# A minibinder against an Imm11 family protein

An exposed strand edge poses a chemical problem: its backbone offers hydrogen bonds, but a partner must also fit the side chains around it. The target here, an Imm11 family protein from an unclassified Snodgrassella (possibly just one domain of it), presents such an edge beside aromatic and cysteine side chains. All structures and effects below are computed, not measured by experiment.

Target: SFDFYRCCGFIVISPRLATLLSSYKDFLKDVQLLDANVVINGQNHSGFKALNILRMLSCIDVDKSDSEPLLANLPDSPLWFTKIVFKQNIVEDFCMARCQESEEHIVMSDKLRQFFIENNIKGIDL

Starting binder: MDKVSYPREDEDGEIFIVEIERIDEKTIQITIIASSSSSSSSVSSFLKKLFRDDIIYLLPERR

Structure prediction before any mutation:
């Protein structure tokens, strides 16, 4: 079974990962853990959490990245990136954040990545 | 209170309905309703079916 589920624009985590993260103070500065009531064909399953990522980080260098509006005549349409270049000197401490330039893109710190590896977290490629 | 509902298709072509609802400031509810009388599956099995070709860029932090 997995610990980390990416579900169509939101993230659900297993009870195991929720327990691990509930005591990770730096993570909780960036992310709120929401109770996730999972109901399958009328049966309730407890212990799951959803991630509400509160941190926004300006981290994509749009000028150096390759992106296009999805529709050429709609300049407000979502950008489609074929190449992402991150800004070089991000000094802000973070564990997990959404990119201010494109909110569907989520970045993790190397510290959080190491934490996931050390705890054998399943469901995410690191 | 926001509620989103959409159909999903499993690997066998069976349709199931996913409803996501914000119950309050600290709680969401994820309701999965199978469209057929398939055998019950584990929670992990259904949650993995939600995890499809979603593109979440989990990019390593650099500095």
């Amino acid at each position: 079974s997995f610990d980390f589920y990416r579900c169509c624009g939101f993230i659900v985590i297993s009870p195991r990962l929720a327990t691990l993260l509930s005591s990770y103070k730096d993570f909780l500065k960036d992310v709120q853990l929401l109770d996730a009531n999972v109901v399958i064909n009328g049966q309730n399953h407890s212990g799951f959490k959803a991630l509400n990522i509160l941190r926004m980080l300006s981290c994509i260098d749009v000028d150096k990245s390759d992106s296009e509006p999805l529709l050429a005549n709609l300049p407000d349409s979502p950008l489609w990136f074929t190449k992402i270049v991150f800004k070089q000197n991000i000094v802000e401490d973070f564990c997990m954040a959404r990119c201010q330039e494109s909110e569907e893109h989520i970045v993790m710190s190397d510290k959080l990545r190491q934490f996931f590896i050390e705890n054998n977290i399943k469901g995410i490629d690191l | 209170m926001d509620k989103v509902s959409y159909p999903r298709e499993d690997e066998d072509g069976e349709i199931f309905i996913v409803e996501i609802e914000r119950i309050d400031e600290k709680t969401i509810q994820i309701t999965i309703i199978a469209s057929s009388s398939s055998s019950s599956s584990s929670v992990s099995s259904f949650l993995k079916k939600l995890f499809r070709d979603d593109i979440i860029y989990l990019l390593p932090e650099r500095r």

The 63-residue binder pairs its third strand with target D35 to N41, rests its helix against target F2, Y5, I40 and F48, and trails a long loop across the surface. Swaps always name binder residues. Each variant is compared with the parent, the best design so far.

## The helix and adjoining loops

I33V+F46D+K48R changes I33, which grazes target N41; F46, which lies on target I40; and K48, which rests on target F2 and Y5. If we introduce these swaps, the prediction is looser binding. No reliable pose emerges. Placing a charge against the nonpolar I40 is a plausible cause.

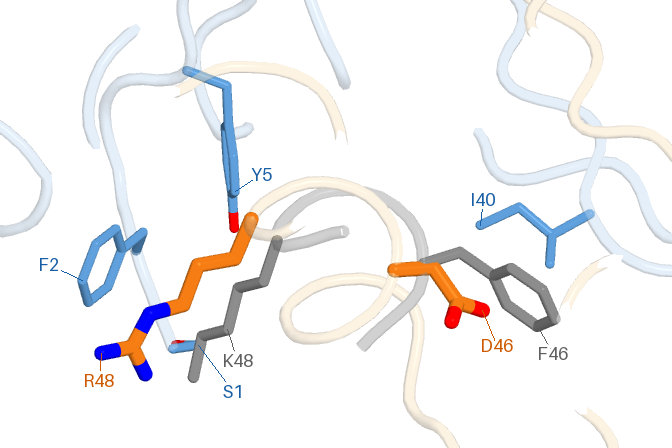
K48R and F46D near target F2, Y5 and I40, with old side chains gray, new ones orange and target residues blue. In every panel, a dashed line is a polar contact in that particular model; the text counts only contacts that most of the models share.

In S44N+R62Q, the original serine touches target S1 and hydrogen-bonds to Y5, while the arginine only brushes target D110. The predicted effect is unfavorable for binding. The binder finds no dependable placement, leaving no contacts to explain why.

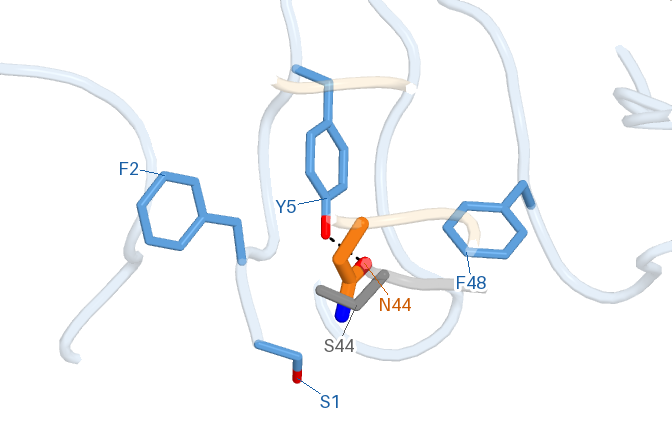
S44N beside target S1, F2, Y5 and F48.

S37G+F51E replaces a loop serine without stable contacts and a phenylalanine lying on target F2. Carrying these swaps, the binder is predicted to bind better, and it becomes the parent. G37 makes no stable contact, but E51 meets target Y5 and R6 and hydrogen-bonds to the R6 backbone, as does binder R52. The loop may be better anchored, though neither swap is tested alone.

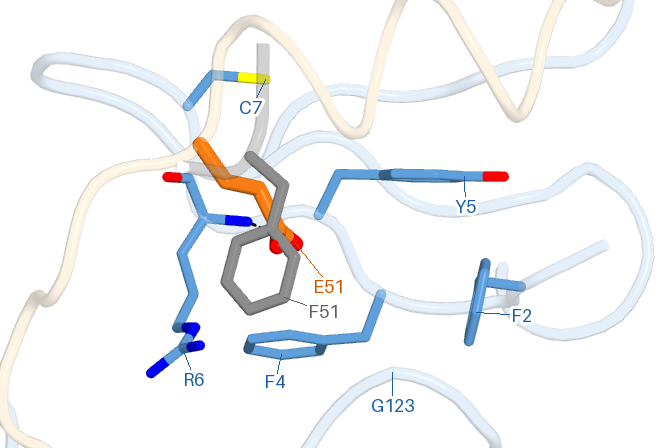
F51E among target F2, Y5, R6 and C7.

I23K+E61A alters I23, marginally touching target N37, and E61, which contacts target S109 and K111 and bonds to the K111 backbone. The computed annotation is affinity-neutral, so the parent stays. Neither new residue holds a contact, and binder E51 loses its hydrogen bond, suggesting that these interactions are dispensable.

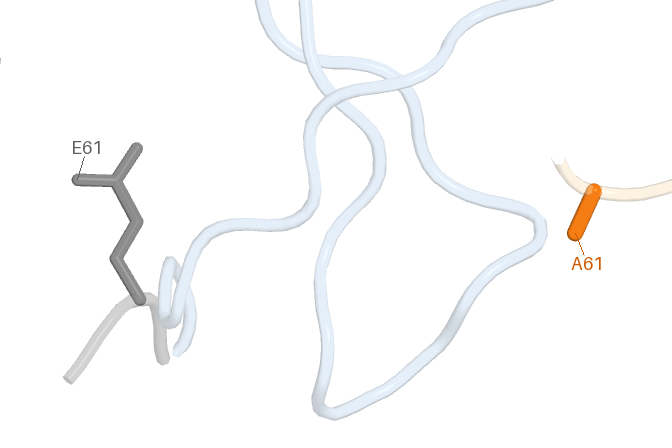
E61A, with the old binder overlaid on the new pose and no target residue near enough to draw.

## The strand edge and neighboring surfaces

Q29L+L47K changes Q29, lying across target N37 and V39, and L47, set against target Y5 and F48. Under this variant, the modelled interaction is strongly disfavored. No credible pose forms. Burying lysine's charge between aromatic rings is probably costly, although Q29L may contribute.

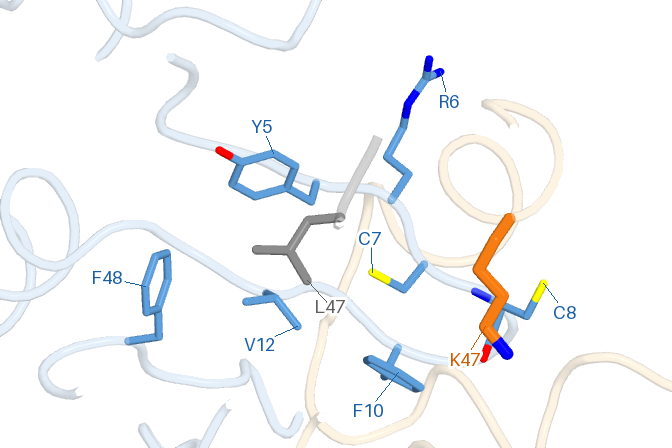
L47K overlaid on the parent's pose, near target Y5, C7, V12 and F48.

For A34F+L59H, the alanine's backbone bonds to target N41, and the leucine touches target F86 and F94 while pairing with the M108 backbone. With these swaps, we expect much looser binding. F34 keeps its backbone bond, but H59 has no lasting contact and binder R52 lets go of target R6. Losing a hydrophobic anchor for the tail may be responsible.

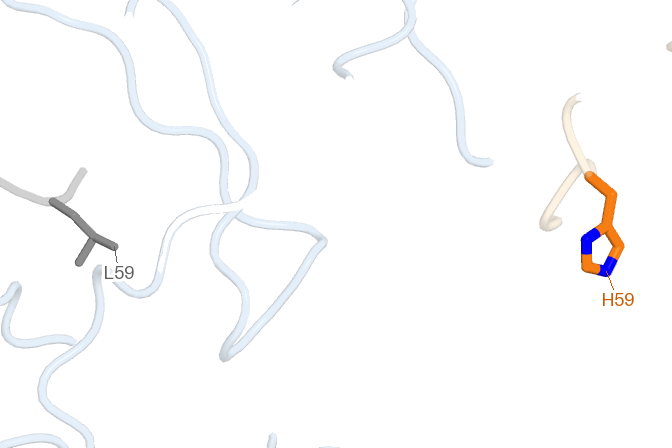
L59H, with the old binder overlaid on the new pose and no target residue within drawing range.

Y6W+S44V+L58K replaces Y6, barely reaching target C8; S44, hydrogen-bonded to target Y5; and L58, resting on target M108 and R113. The computed effect on binding is unfavorable. W6 now meets C8 and K58 forms a salt bridge with target E103. However, V44 touches S1 and Y5 without a hydrogen bond, and binder E51 and R52 lose theirs to target R6. Together, these losses may outweigh the gains.

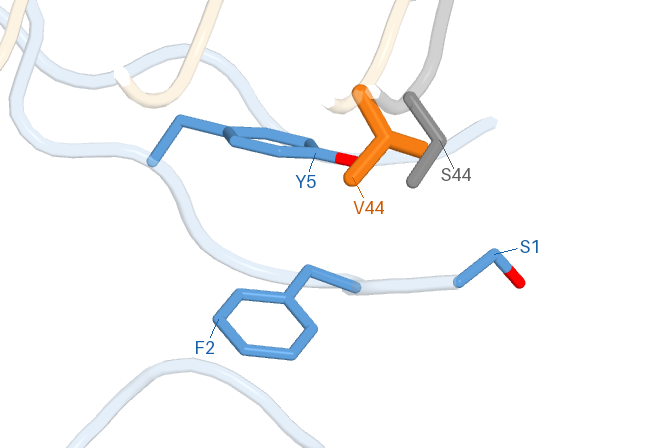
S44V beside target S1, F2 and Y5.

S44Q+F46Y changes that same serine and the ring covering target I40. Relative to the parent, predicted binding is essentially unchanged, and neither swap is kept. Y46 still covers I40, while Q44 touches only target S1. An aromatic ring seems sufficient at 46, and the serine's hydrogen bond appears not to be essential.

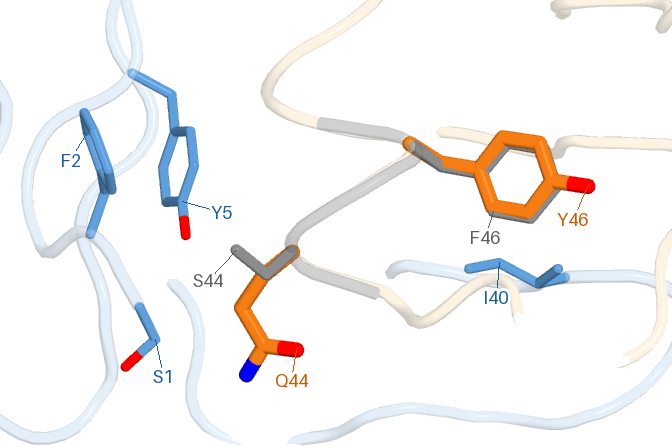
S44Q and F46Y near target S1, Y5 and I40.

T27D+I30L falls within the pairing strand, where T27 touches target D35, and I30 contacts target F10 and pairs with N37 and V39. The pair is modelled as sharply affinity-reducing. D27 loses contact, L30 pairs with D35 and N37 instead, and binder I32 loses its bond to target N41. The strand has slipped out of register, perhaps through repulsion between aspartates or leucine's weaker preference for strands.

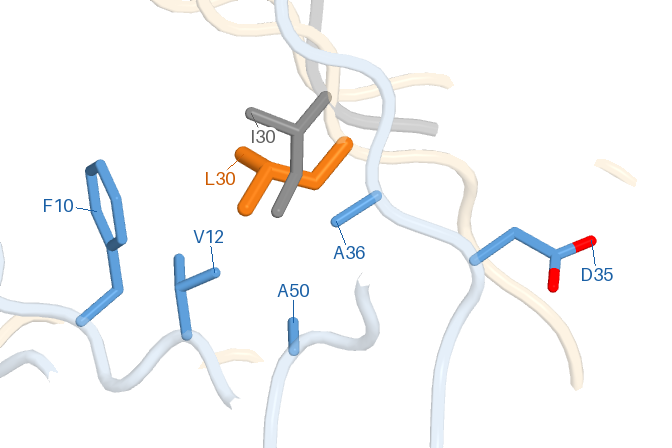
I30L near target F10, D35 and A36, with the old binder overlaid on the new pose.

## The aromatic patch and strand ends

I20P+L47F+E61P changes residues touching target F10, Y5/F48 and S109/K111, respectively. Under this variant, interaction is predicted to be disfavored. P20 still meets F10, P61 only skims target N52 and L54, and F47 adds target C7, V12 and V38. Yet binder K48 loses target Y5, and E51 loses target R6. The larger ring may displace its neighbors, or proline may disturb the second strand.

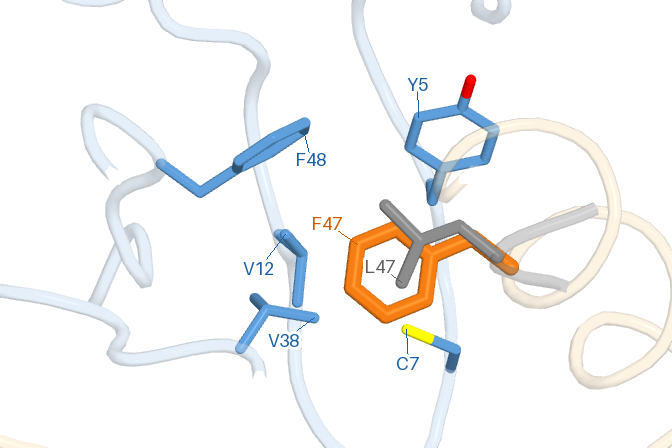
L47F among target Y5, C7, V12, V38 and F48.

L47Y+R63L changes the leucine against target Y5 and F48, plus a terminal arginine with no stable contact. If we introduce both, modelled binding becomes far looser. There is no trustworthy pose. All three replacements of L47 occur in poorer variants, which suggests a site suited to a medium-sized aliphatic side chain.

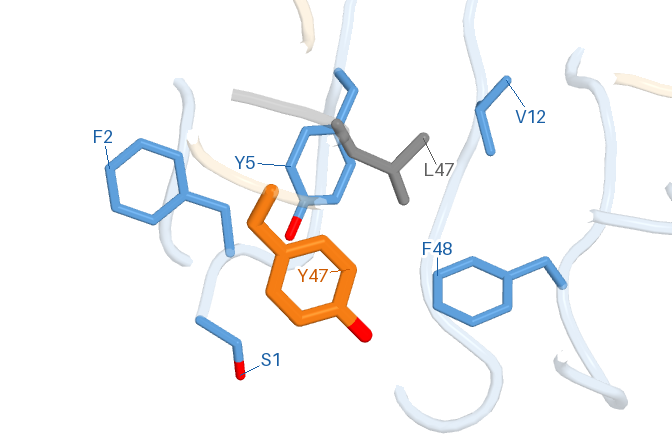
L47Y near target Y5, V12 and F48.

In A34T+K48Q, the alanine holds target N41 only through its backbone, and the lysine lies on target F2 and Y5. The predicted effect is favorable, and this variant becomes the parent. T34 retains the backbone bond and adds side-chain hydrogen bonding and packing with N41, while Q48 preserves both aromatic contacts. Threonine's hydroxyl plausibly secures the strand's end, even as binder E51 and R52 lose their bonds to target R6. Either swap could contribute.

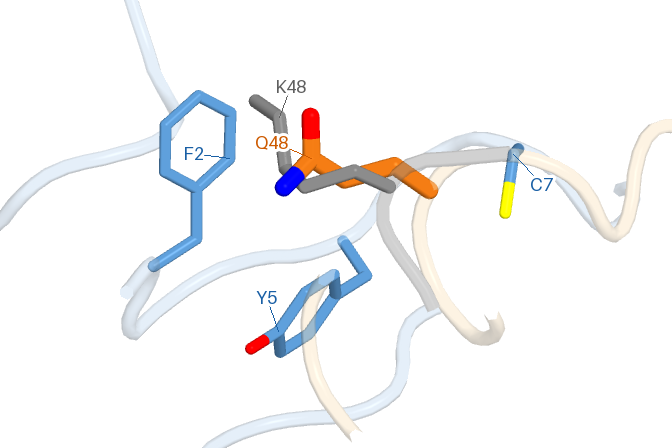
K48Q beside target F2, Y5 and C7.

K26L+G37Y+D53N replaces K26, backbone-paired with target D35, and two loop residues that graze target N41 and C8, respectively. Carrying these, the binder is impaired in predicted binding. L26 keeps the pairing, N53 stays marginal and Y37 reaches target I40, but binder T34 loses its side-chain hold on N41. The bulkier loop may pull it away.

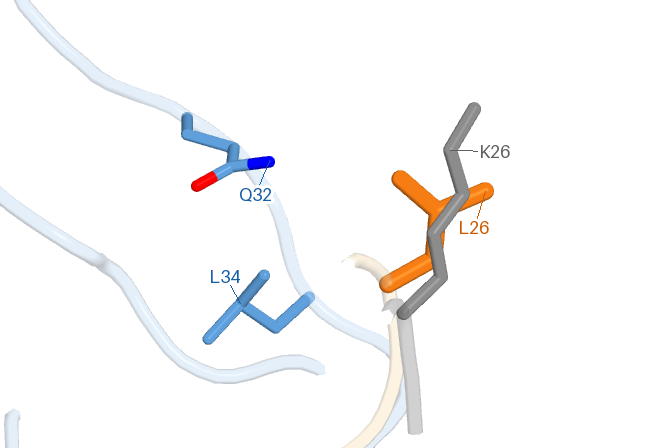
K26L near target Q32 and L34.

S39Q+S44Y+K49I alters S39, just brushing target N41; S44, now hydrogen-bonded to target Y5 and the F2 backbone; and K49, which has no stable contact. The computed annotation is affinity-reducing. Q39 and I49 hold nothing. Y44 touches target S1, Y5 and F48 without those bonds, and binder L50 leaves target C7, so the ring may be shifting the helix.

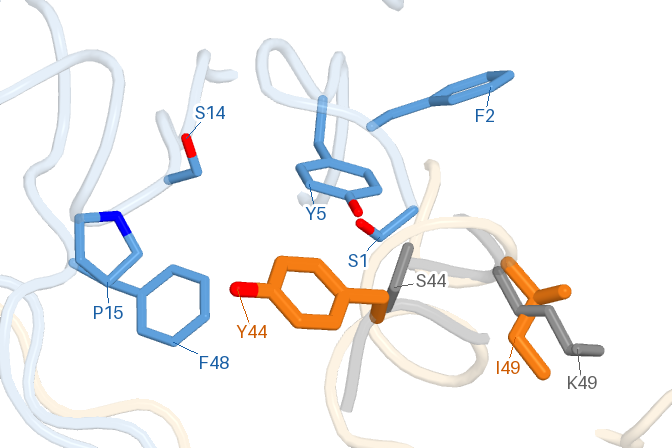
S44Y and K49I near target S1, F2, Y5 and F48.

## The paired strand and trailing loop

I28V+G37P changes I28, which pairs with target D35 and N37 and touches F10 and L34, and G37, at the fringe of target N41. The modelled interaction is disfavored. V28 keeps the pairing but trades those side-chain contacts for target A36, while P37 touches nothing consistently. Despite a new salt bridge from binder E51 to target R6, the shorter side chain or stiffer loop seems costly.

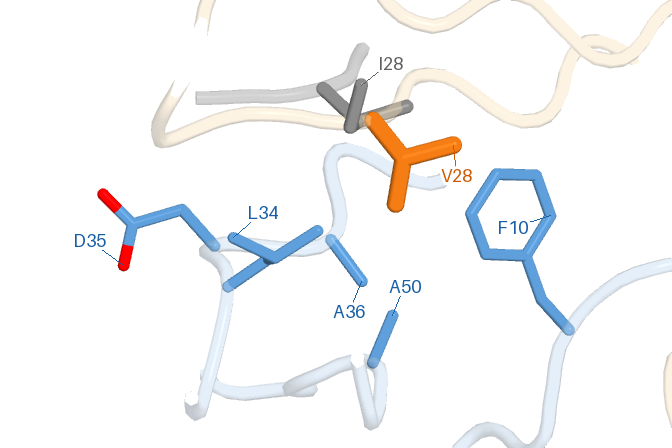
I28V among target F10, L34, A36 and A50.

T27K+R63F replaces residues resting on target D35 and M56, respectively. With these swaps, we expect steady binding, and the parent is retained. The pose shifts: K27 stays on D35, while F63 meets target F10 and L34 and bonds through its backbone to N52. Lysine appears acceptable beside the acidic D35, but the new tail contacts bring no net gain.

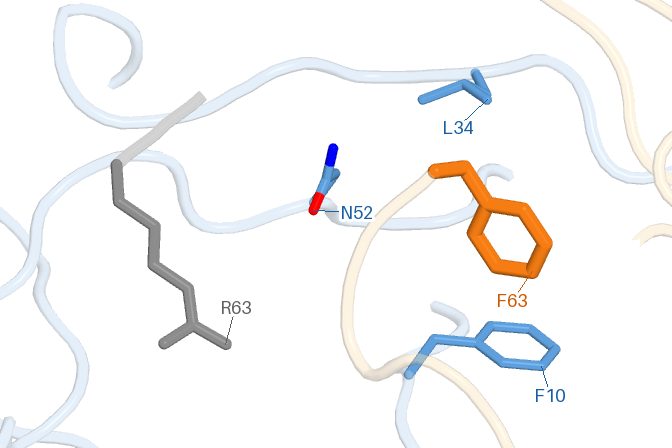
R63F near target F10, L34 and N52, with the old binder overlaid on the new pose.

Q29R+D54E+I55L changes Q29, lying on target N37 and V39; D54, without stable contacts; and I55, barely meeting target C8. The predicted effect is favorable for binding, making this the parent. R29 only brushes N37 and V39, and E54 and L55 hold no contacts. Elsewhere, binder Y6 gains target C8, and I28 gains target A36 and A50. The benefit may be indirect, as the swapped residues' own contacts do not explain it.

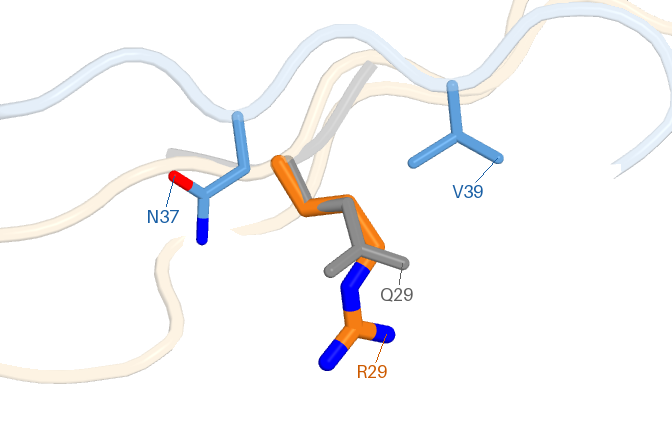
Q29R beside target N37 and V39.

F46L+R52N replaces the ring on target I40 and an arginine now resting on target C8. Carrying both, the binder is predicted to bind less well. L46 still touches I40 and N52 pairs with the target R6 backbone, but binder Y6 loses C8, and R22 and L59 lose target L34. Leucine may cover I40 less fully than a ring, though the loop swap could equally be responsible.

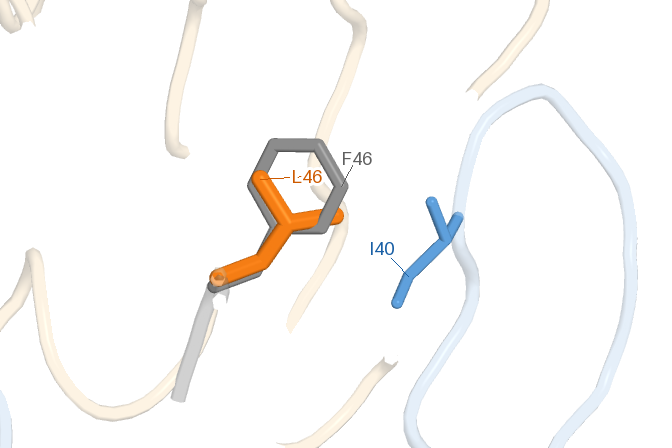
F46L beside target I40.

## The whole interface

The best design carries S37G+F51E, A34T+K48Q and Q29R+D54E+I55L. It is predicted to bind far better than the starting design, with a confidently modelled interface.

Final binder: MDKVSYPREDEDGEIFIVEIERIDEKTIRITIITSSGSSSSSVSSFLQKLERDELIYLLPERR

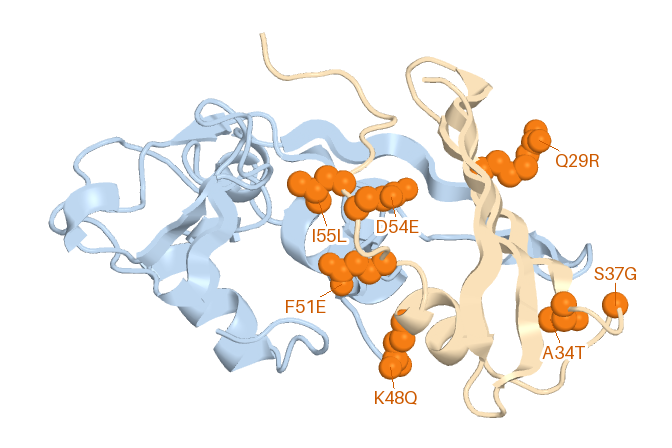
The final complex, with the target pale blue, the binder pale orange and side chains that differ from the start as orange spheres.

The predictions favor a strand held in register along target D35 to N41 by binder positions 26, 28, 30 and 32. Isoleucine at 28 covers target F10, A36 and A50, and a small hydrogen-bonding threonine at 34 suits target N41. On the helix, they favor V43 and L47 against target F48, an aromatic at 46 over target I40, serine or glutamine at 44, and glutamine at 48 against target F2 and Y5. Glycine at 37, glutamate at 51 and a hydrophobic residue at 59 suit the loops.

The models argue against charge or rings at 47, aspartate at 46 or opposite target D35, and bulk or rigidity at 37. Extra contacts alone do not ensure better predicted binding. Because every variant combines swaps, these individual preferences remain inferences.